# Stepwise mutation of a nanobody against an archaeal acyl-CoA thioesterase

The target is an acyl-CoA thioesterase from Archaea: MFSSTTEQRVYYADTDHGGVAYYASYLRRFEVGRTELLRELGIEQGELDREGILLPVVEVKCEYKSPALYNDIILIETSIMKIGNKSITFSYGILRKEGRKLLAQGHTVNVFAKGTSSTEIPPDIRKKLEKS

The starting nanobody, numbered sequentially rather than by an antibody scheme, is: QVQLQESGGGLVQAGGSLRLSCTYSGQTLDISHVGWFRQAPGKERETVATIIISTGPTQYADAVKGRFTISRDNAKDTVYLEMNSLKPEDTAVYYCASRAIYSKGNRFDNWGQGTQVTVSS

A model of the two together, with the target as the first chain:
């Protein structure tokens, strides 16, 4: 299945009191990983915007294993786990780069939408997704 | 670099079972995924099953779903393929391959030499 890895540093703005990453910051990191994976497939946000297509999250799970700390370098491993008729399921791993320690893992289900209604994955997009 | 070694192939009757092993060595912290692939004569190589080493999620080709199980033992740097209810159409050379953490897309970067699985009627 198609996968991508992105590096990021944990900045102070990403942490709460005491330098530990906020729970919500992991969901932002999932979004980074998903965005970069789609970019590698040639699926750019600008292309979706021109077609009036959004990719909202309709389900998220995040399991916290160990804290990410200020100034950590993390790896965001993202994989396409399932391609439905209207949806994609992404799997995520967040690792501290040094030693490859698993810090968090989870998944999202994202649905293709136009306006307020779900829509089938556009055929040209489906071809790019299934090329993996 | 990562080196992979398959074992466990052989001849088995239809309906039988085999367990393949893939032991990897070298720069093993650089592995994100391990997969089993197969190639029958005159056919393109196809994905059988994959596993994400860090987090454990698995994927299967439709043709093997419910019959094959991929698993990992990170302490032994080994991935297994348990093959049950084998059919003659499962006959192929089976390859283990790894994907590096920094590899792009669906590219598996390192490949074993393969092990033959033959399923007789």
């Amino acid at each position: 299945m198609f996968s991508s890895t992105t590096e990021q540093r944990v900045y102070y703005a990403d942490t709460d009191h005491g330098g530990v990453a906020y729970y919500a910051s992991y969901l932002r990191r999932f979004e980074v990983g998903r965005t970069e994976l789609l970019r590698e497939l040639g699926i750019e946000q600008g292309e979706l915007d021109r077609e009036g297509i959004l990719l909202p999250v309709v389900e998220v799970k995040c399991e916290y294993k160990s804290p990410a700390l200020y100034n950590d370098i993390i790896l965001i491993e993202t994989s396409i786990m399932k391609i439905g008729n209207k949806s994609i399921t992404f799997s995520y791993g967040i690792l501290r780069k040094e030693g490859r320690k698993l810090l968090a893992q989870g998944h999202t289900v994202n649905v293709f939408a136009k306006g307020t209604s779900s829509t089938e994955i556009p055929p040209d997009i489906r071809k790019k997704l299934e090329k993996s | 670099q990562v080196q992979l070694q398959e074992s466990g192939g052989g001849l088995v009757q239809a309906g039988g079972s085999l367990r393949l092993s893939c032991t990897y060595s070298g720069q093993t912290l650089d592995i994100s995924h391990v997969g089993w692939f197969r190639q029958a004569p005159g056919k393109e190589r196809e994905t059988v099953a994959t596993i994400i080493i860090s987090t454990g999620p698995t994927q299967y080709a439709d043709a093997v779903k419910g019959r094959f199980t991929i698993s990992r033992d990170n302490a032994k740097d080994t991935v297994y393929l348990e093959m049950n209810s084998l059919k003659p159409e499962d006959t192929a050379v089976y390859y283990c391959a790894s994907r590096a953490i920094y590899s792009k897309g669906n590219r598996f970067d390192n490949w074993g030499q393969g092990t033959q699985v033959t399923v007789s009627s």

All structures and effects on binding described here are computational predictions, not measurements.

## 1. Y102S

Y102S, in CDR3 of the binder, is predicted to be deleterious. In the parent, Tyr102 hydrogen-bonds to target Glu7 and rests against target Leu75, whereas the serine variant cannot be placed reliably on the target. Serine is probably too small to cover this part of the target's sheet. The starting design remains the parent.

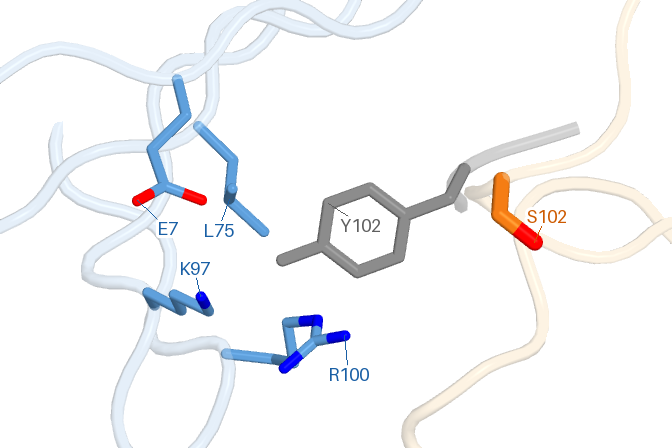
Y102S, with the old side chain in gray, the new one in orange and target Glu7, Leu75, Lys97 and Arg100 in blue. In every panel, a dashed line is a polar contact in that particular model; only those that persist from model to model count as bonds in the text.

## 2. T55I

The CDR2 mutation T55I gives a large predicted loss. Thr55 lies against target Leu102 and Gln105, and with isoleucine there is no dependable model of the complex. Isoleucine keeps the branched shape of threonine but adds bulk and lacks the hydroxyl, so either size or polarity could be responsible. Thr55 stays.

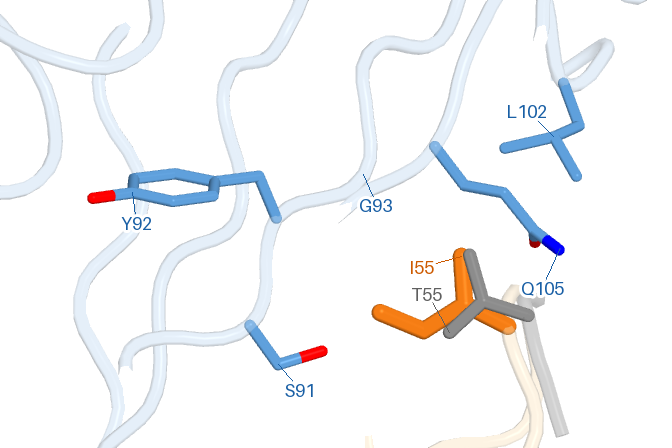
T55I beside target Ser91, Tyr92, Gly93, Leu102 and Gln105.

## 3. S54D

At the neighboring CDR2 position, S54D is predicted to be strongly deleterious. Ser54 forms a hydrogen bond with target Glu77 and contacts target Leu95, while the variant has no well-defined binding mode. A likely cause is that aspartate replaces a hydrogen-bond donor with a negative charge that Glu77 would repel. The mutation is discarded.

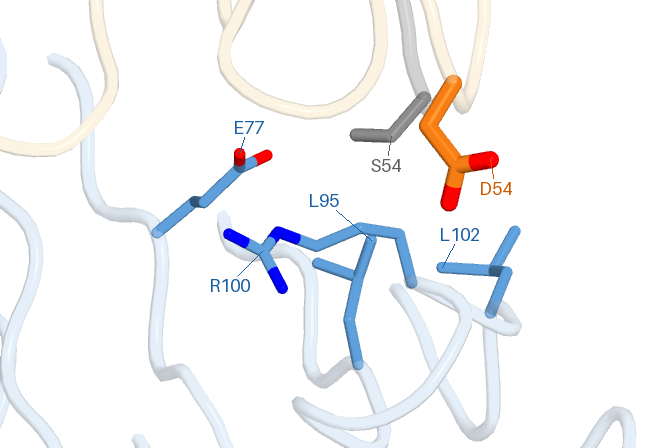
S54D overlaid on the parent's pose, with target Glu77, Leu95, Arg100 and Leu102.

## 4. F108Y

F108Y, in CDR3, yields a predicted gain. Neither phenylalanine nor tyrosine makes a persistent contact with the target here, so direct contacts do not explain the result. The added hydroxyl may influence how the loop sits on the body of the nanobody. The Tyr108 variant becomes the parent.

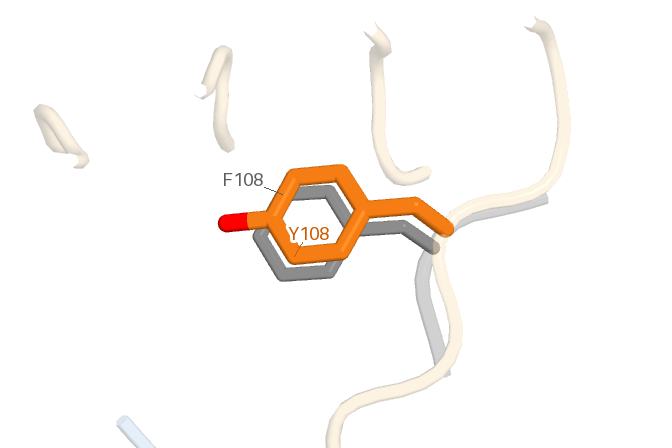
F108Y, with no target residue near enough to be drawn.

## 5. P57V

P57V, in CDR2, is predicted to be beneficial. Valine leans on target Met81 as proline does. Elsewhere, binder His33 loses contact with target Met1, and binder Thr55 with target Leu102, so the gain does not reflect added contacts. A branched nonpolar side chain may fit the methionine better, or removing the proline ring may relax the backbone. Val57 is carried forward.

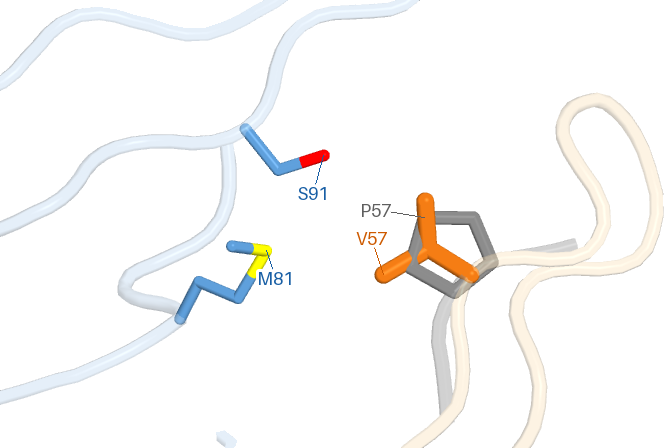
P57V beside target Met81 and Ser91.

## 6. I31V and A100D

Together, I31V in CDR1 and A100D in CDR3 produce a predicted gain. Neither position engages the target consistently, before or after mutation. Binder Val57 now also reaches target Ser91, while binder Asn106 gives up a hydrogen bond to the backbone of target Met1. An indirect adjustment of the loops is plausible, but the effect cannot be assigned to either mutation. Both enter the parent.

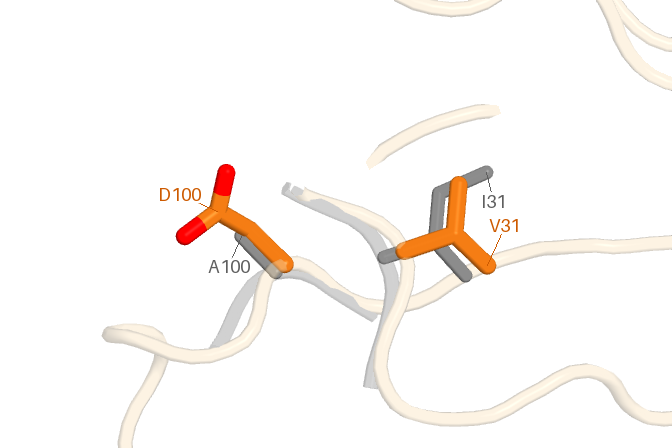
I31V and A100D, with no target residue close enough to show.

## 7. Q59M

The CDR2 mutation Q59M is predicted to be neutral. Gln59 contacts target Met1 and hydrogen-bonds to the backbone of target Ile80 and Met81. Methionine keeps only the Met1 contact, and binder Val57 parts from target Ser91. These hydrogen bonds may contribute little net benefit, or nonpolar contact may make up for them. The parent keeps Gln59.

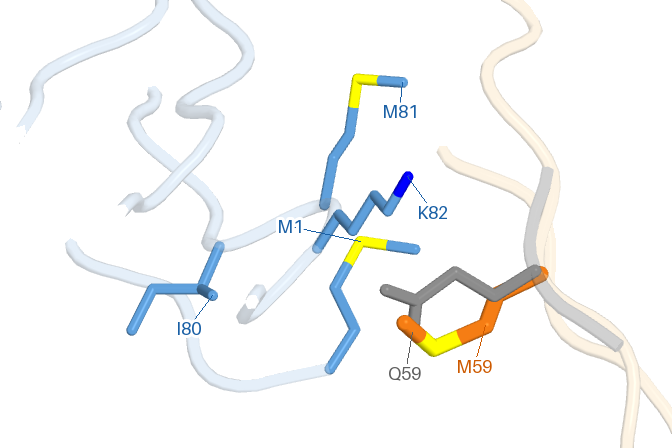
Q59M with target Met1, Ile80, Met81 and Lys82.

## 8. S54G and S103D

Combining S54G in CDR2 with S103D in CDR3 leads to a large predicted loss. Gly54 lacks the hydrogen bond to target Glu77 and only grazes target Leu95 and Leu102. Nearby, binder Thr55 separates from target Gln105, and binder Val57 from target Met81 and Ser91. Position 103 has no lasting contact as either residue.

The loosening of CDR2, read alongside step 3, suggests that the Ser54 hydroxyl anchors this loop, although a contribution from Asp103 cannot be excluded. Neither mutation is kept.

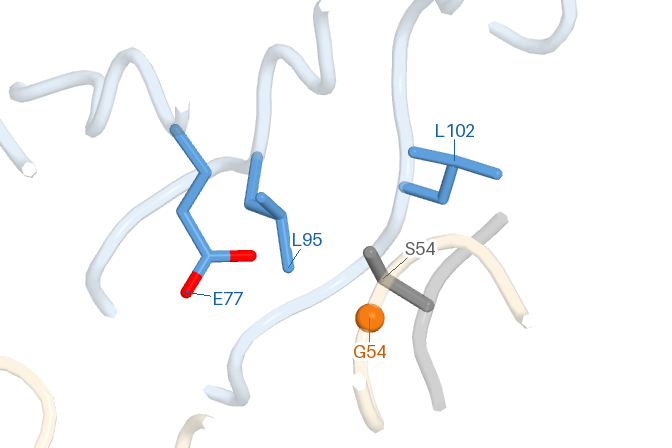
S54G with target Glu77, Leu95 and Leu102.

## 9. Y102L

Y102L leaves predicted binding essentially unchanged. Leucine cannot make the tyrosine's hydrogen bond to target Glu7 and only brushes target Thr5 and Leu75. Binder Ile101 gains contact with target Arg100, while binder Val57 leaves target Ser91 and binder Asn106 loses its hydrogen bond to the backbone of target Ser132.

Since leucine is tolerated and serine, in an earlier parent, is not, nonpolar bulk seems to matter more here than the bond to Glu7. Tyr102 is retained.

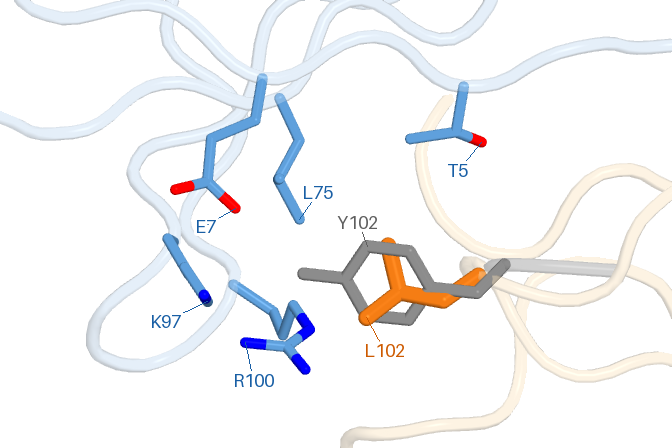
Y102L among target Thr5, Glu7, Leu75, Lys97 and Arg100.

## 10. D30Q

In CDR1, D30Q is predicted to be deleterious. Asp30 forms a salt bridge with target Arg100, which the uncharged glutamine meets only marginally. The contact between binder Val57 and target Ser91 also lapses. The result suggests that the arginine calls for a negative partner and that a polar amide is not enough. Asp30 stays.

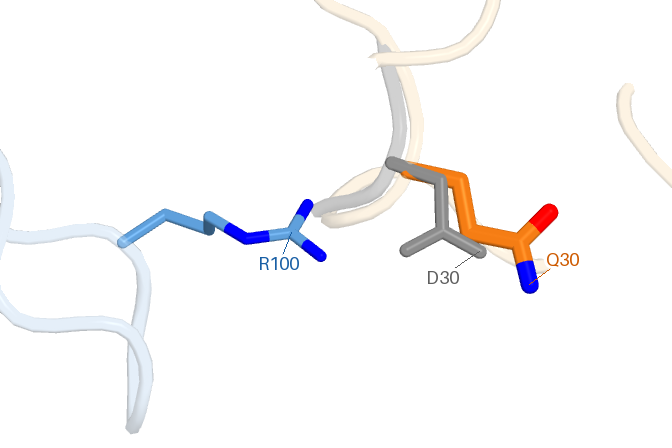
D30Q next to target Arg100.

## 11. G105Y

The CDR3 mutation G105Y results in a predicted loss. Gly105 sits just within reach of target Phe2 and Ser3, and tyrosine makes fuller contact with Phe2. However, binder Gln59 loses its hydrogen bond to the backbone of target Ile80, and binder Val57 its contact with target Ser91. Accommodating the ring may cost more than the aromatic contact returns. The parent is unchanged.

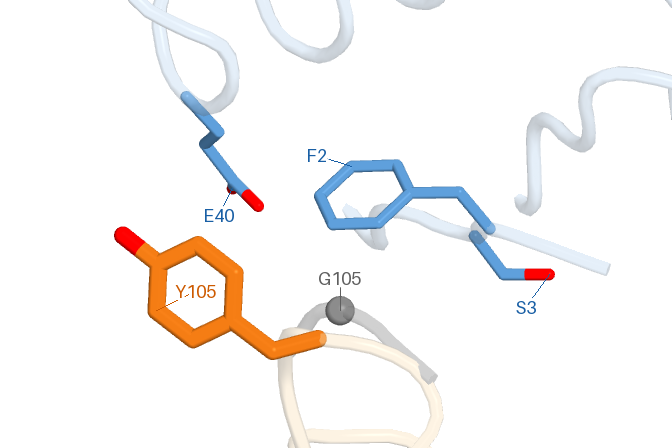
G105Y with target Phe2, Ser3 and Glu40.

## 12. T55N

T55N is predicted to be deleterious. Asparagine lies against target Gln105 just as threonine does, so the contacts offer no explanation. With both nonpolar isoleucine and polar asparagine disfavored, the site may need threonine's particular combination of a compact branched shape and a hydroxyl. The mutation is not adopted.

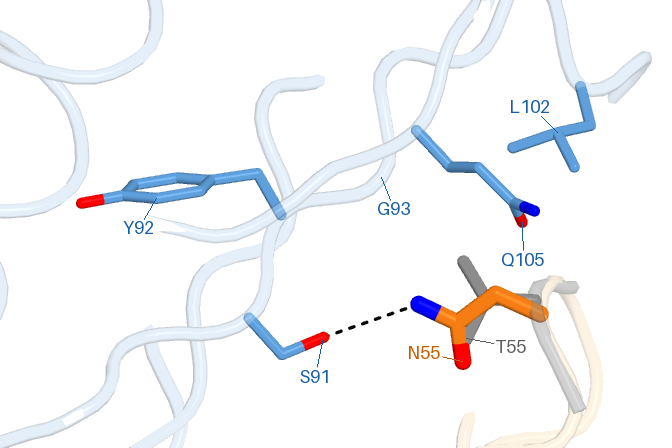
T55N near target Ser91, Tyr92, Gly93, Leu102 and Gln105.

## 13. G105P

G105P brings a predicted loss. Where glycine makes only glancing contact, proline meets target Phe2, Leu37, Glu40 and Leu41 and forms a main-chain hydrogen bond with target Ser3. Binder His33 also gains a hydrogen bond to target Ser79. In exchange, binder Gln59 and Asn106 lose their bonds to the backbone of target Ile80 and Ser132, respectively, and binder Val57 leaves target Ser91.

The rigid proline may impose a loop shape that suits the rest of the interface less well, despite the richer local contact. Gly105 remains.

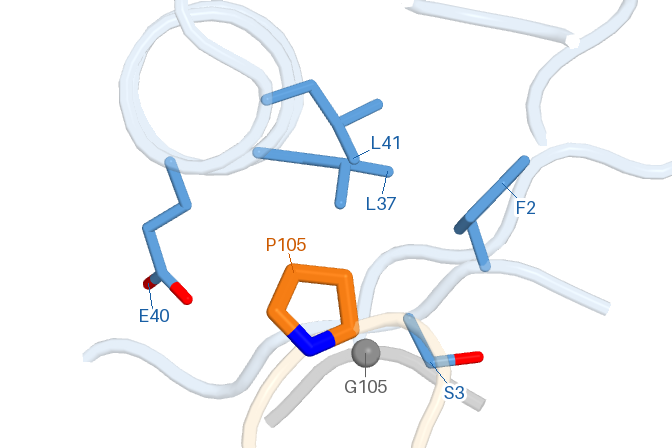
G105P among target Phe2, Ser3, Leu37, Glu40 and Leu41.

## 14. L29M

L29M, in CDR1, is predicted to be neutral. Like leucine, methionine lies along target Arg100 and hydrogen-bonds to it through its own backbone. It adds a contact with target Gly99, while binder Val57 loses target Ser91. The tolerance probably arises because the side chains are similar in size and character and the backbone bond is available to both. The parent keeps Leu29.

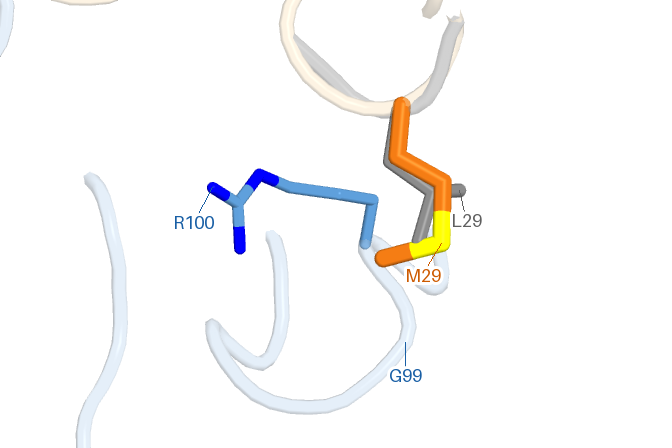
L29M beside target Gly99 and Arg100.

## 15. I52L and G105Q

The pair I52L in CDR2 and G105Q in CDR3 gives a predicted loss. Residue 52 switches its contact from target Met1 to target Glu77, and the new glutamine finds no stable partner on the target. Binder Asn106 trades its hydrogen bond to the backbone of target Ser132 for one to that of target Ser3, and binder Val57 loses target Ser91.

The outcome fits a preference for glycine at binder position 105, but the effects of the mutations cannot be separated. Both are dropped.

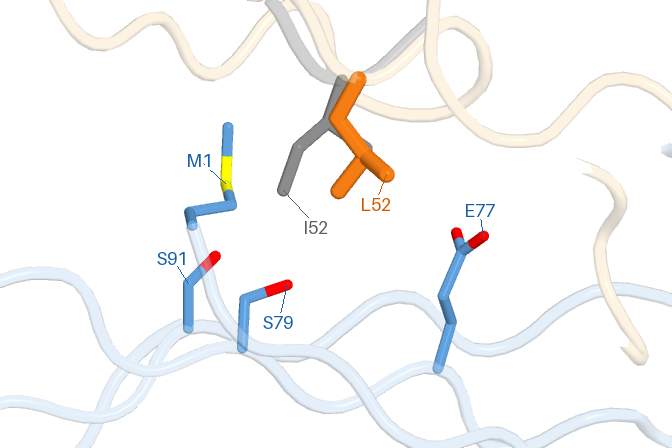
I52L with target Met1, Glu77, Ser79 and Ser91.

## 16. S103K

S103K, in CDR3, causes no appreciable predicted change. Neither serine nor lysine holds a contact with the target. Binder Val57 loses target Ser91 and binder Gln59 its bond to the backbone of target Ile80. The same losses occur in steps 11 and 13, so they are unlikely to explain those outcomes on their own. Ser103 stays.

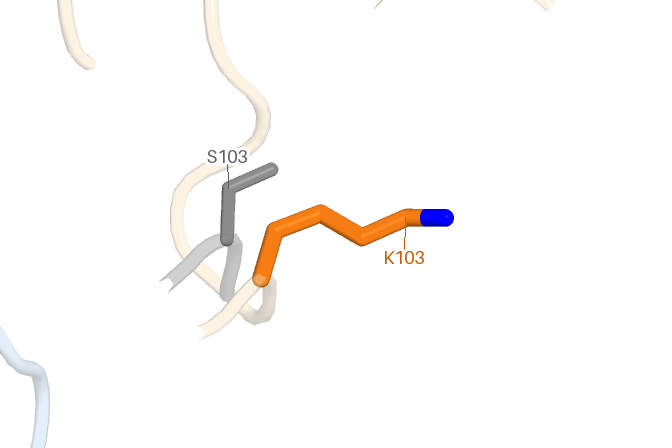
S103K, with no target residue within drawing distance.

## 17. S103Q

S103Q is predicted to be neutral. Glutamine only skims target Ser3, where serine has no persistent contact, which suggests a position at the margin of the interface. Binder Val57 again parts from target Ser91; this contact disappears in neutral and deleterious variants alike and appears fragile. The parent is retained.

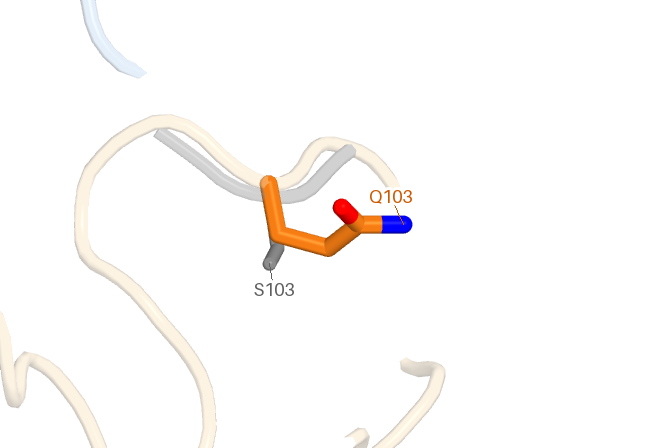
S103Q, with no target residue near enough to appear.

## The final design and what the target favors

The best design is the parent established in step 6, carrying I31V, P57V, A100D and F108Y. It shows a large predicted gain over the starting nanobody, and its interface is modelled with moderate confidence.

Its sequence is: QVQLQESGGGLVQAGGSLRLSCTYSGQTLDVSHVGWFRQAPGKERETVATIIISTGVTQYADAVKGRFTISRDNAKDTVYLEMNSLKPEDTAVYYCASRDIYSKGNRYDNWGQGTQVTVSS

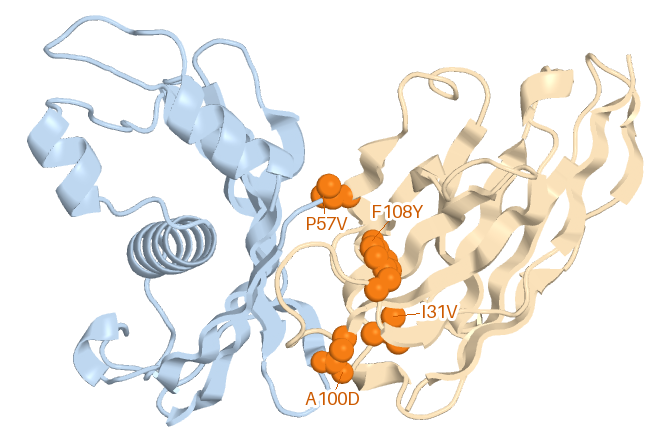
The final complex, with the target in pale blue, the binder in pale orange and the side chains that differ from the start as orange spheres.

The predictions favor a binder that covers the target's sheet and N-terminus with small hydroxyl-bearing residues in CDR2: Ser54 toward target Glu77, and Thr55 against target Gln105. They also favor an acidic residue at position 30 opposite target Arg100, valine over proline at 57 against target Met81, a bulky residue such as tyrosine or leucine at 102 near target Leu75, and glycine at 105. Binder Ile101, which bonds through its backbone to target Thr5, is also part of the interface, as are Arg99, Asn106 and His33, but these are untested.

Methionine is tolerated at binder positions 29 and 59, and lysine or glutamine at 103. Positions without direct contact deserve attention, since Tyr108 and the Val31 and Asp100 pair bring predicted gains. The predictions argue against placing an acid beside target Glu77, replacing the hydroxyl-bearing side chains at binder positions 54 and 55, neutralizing Asp30, shrinking residue 102 to serine, or replacing Gly105, even when the replacement touches more of the target.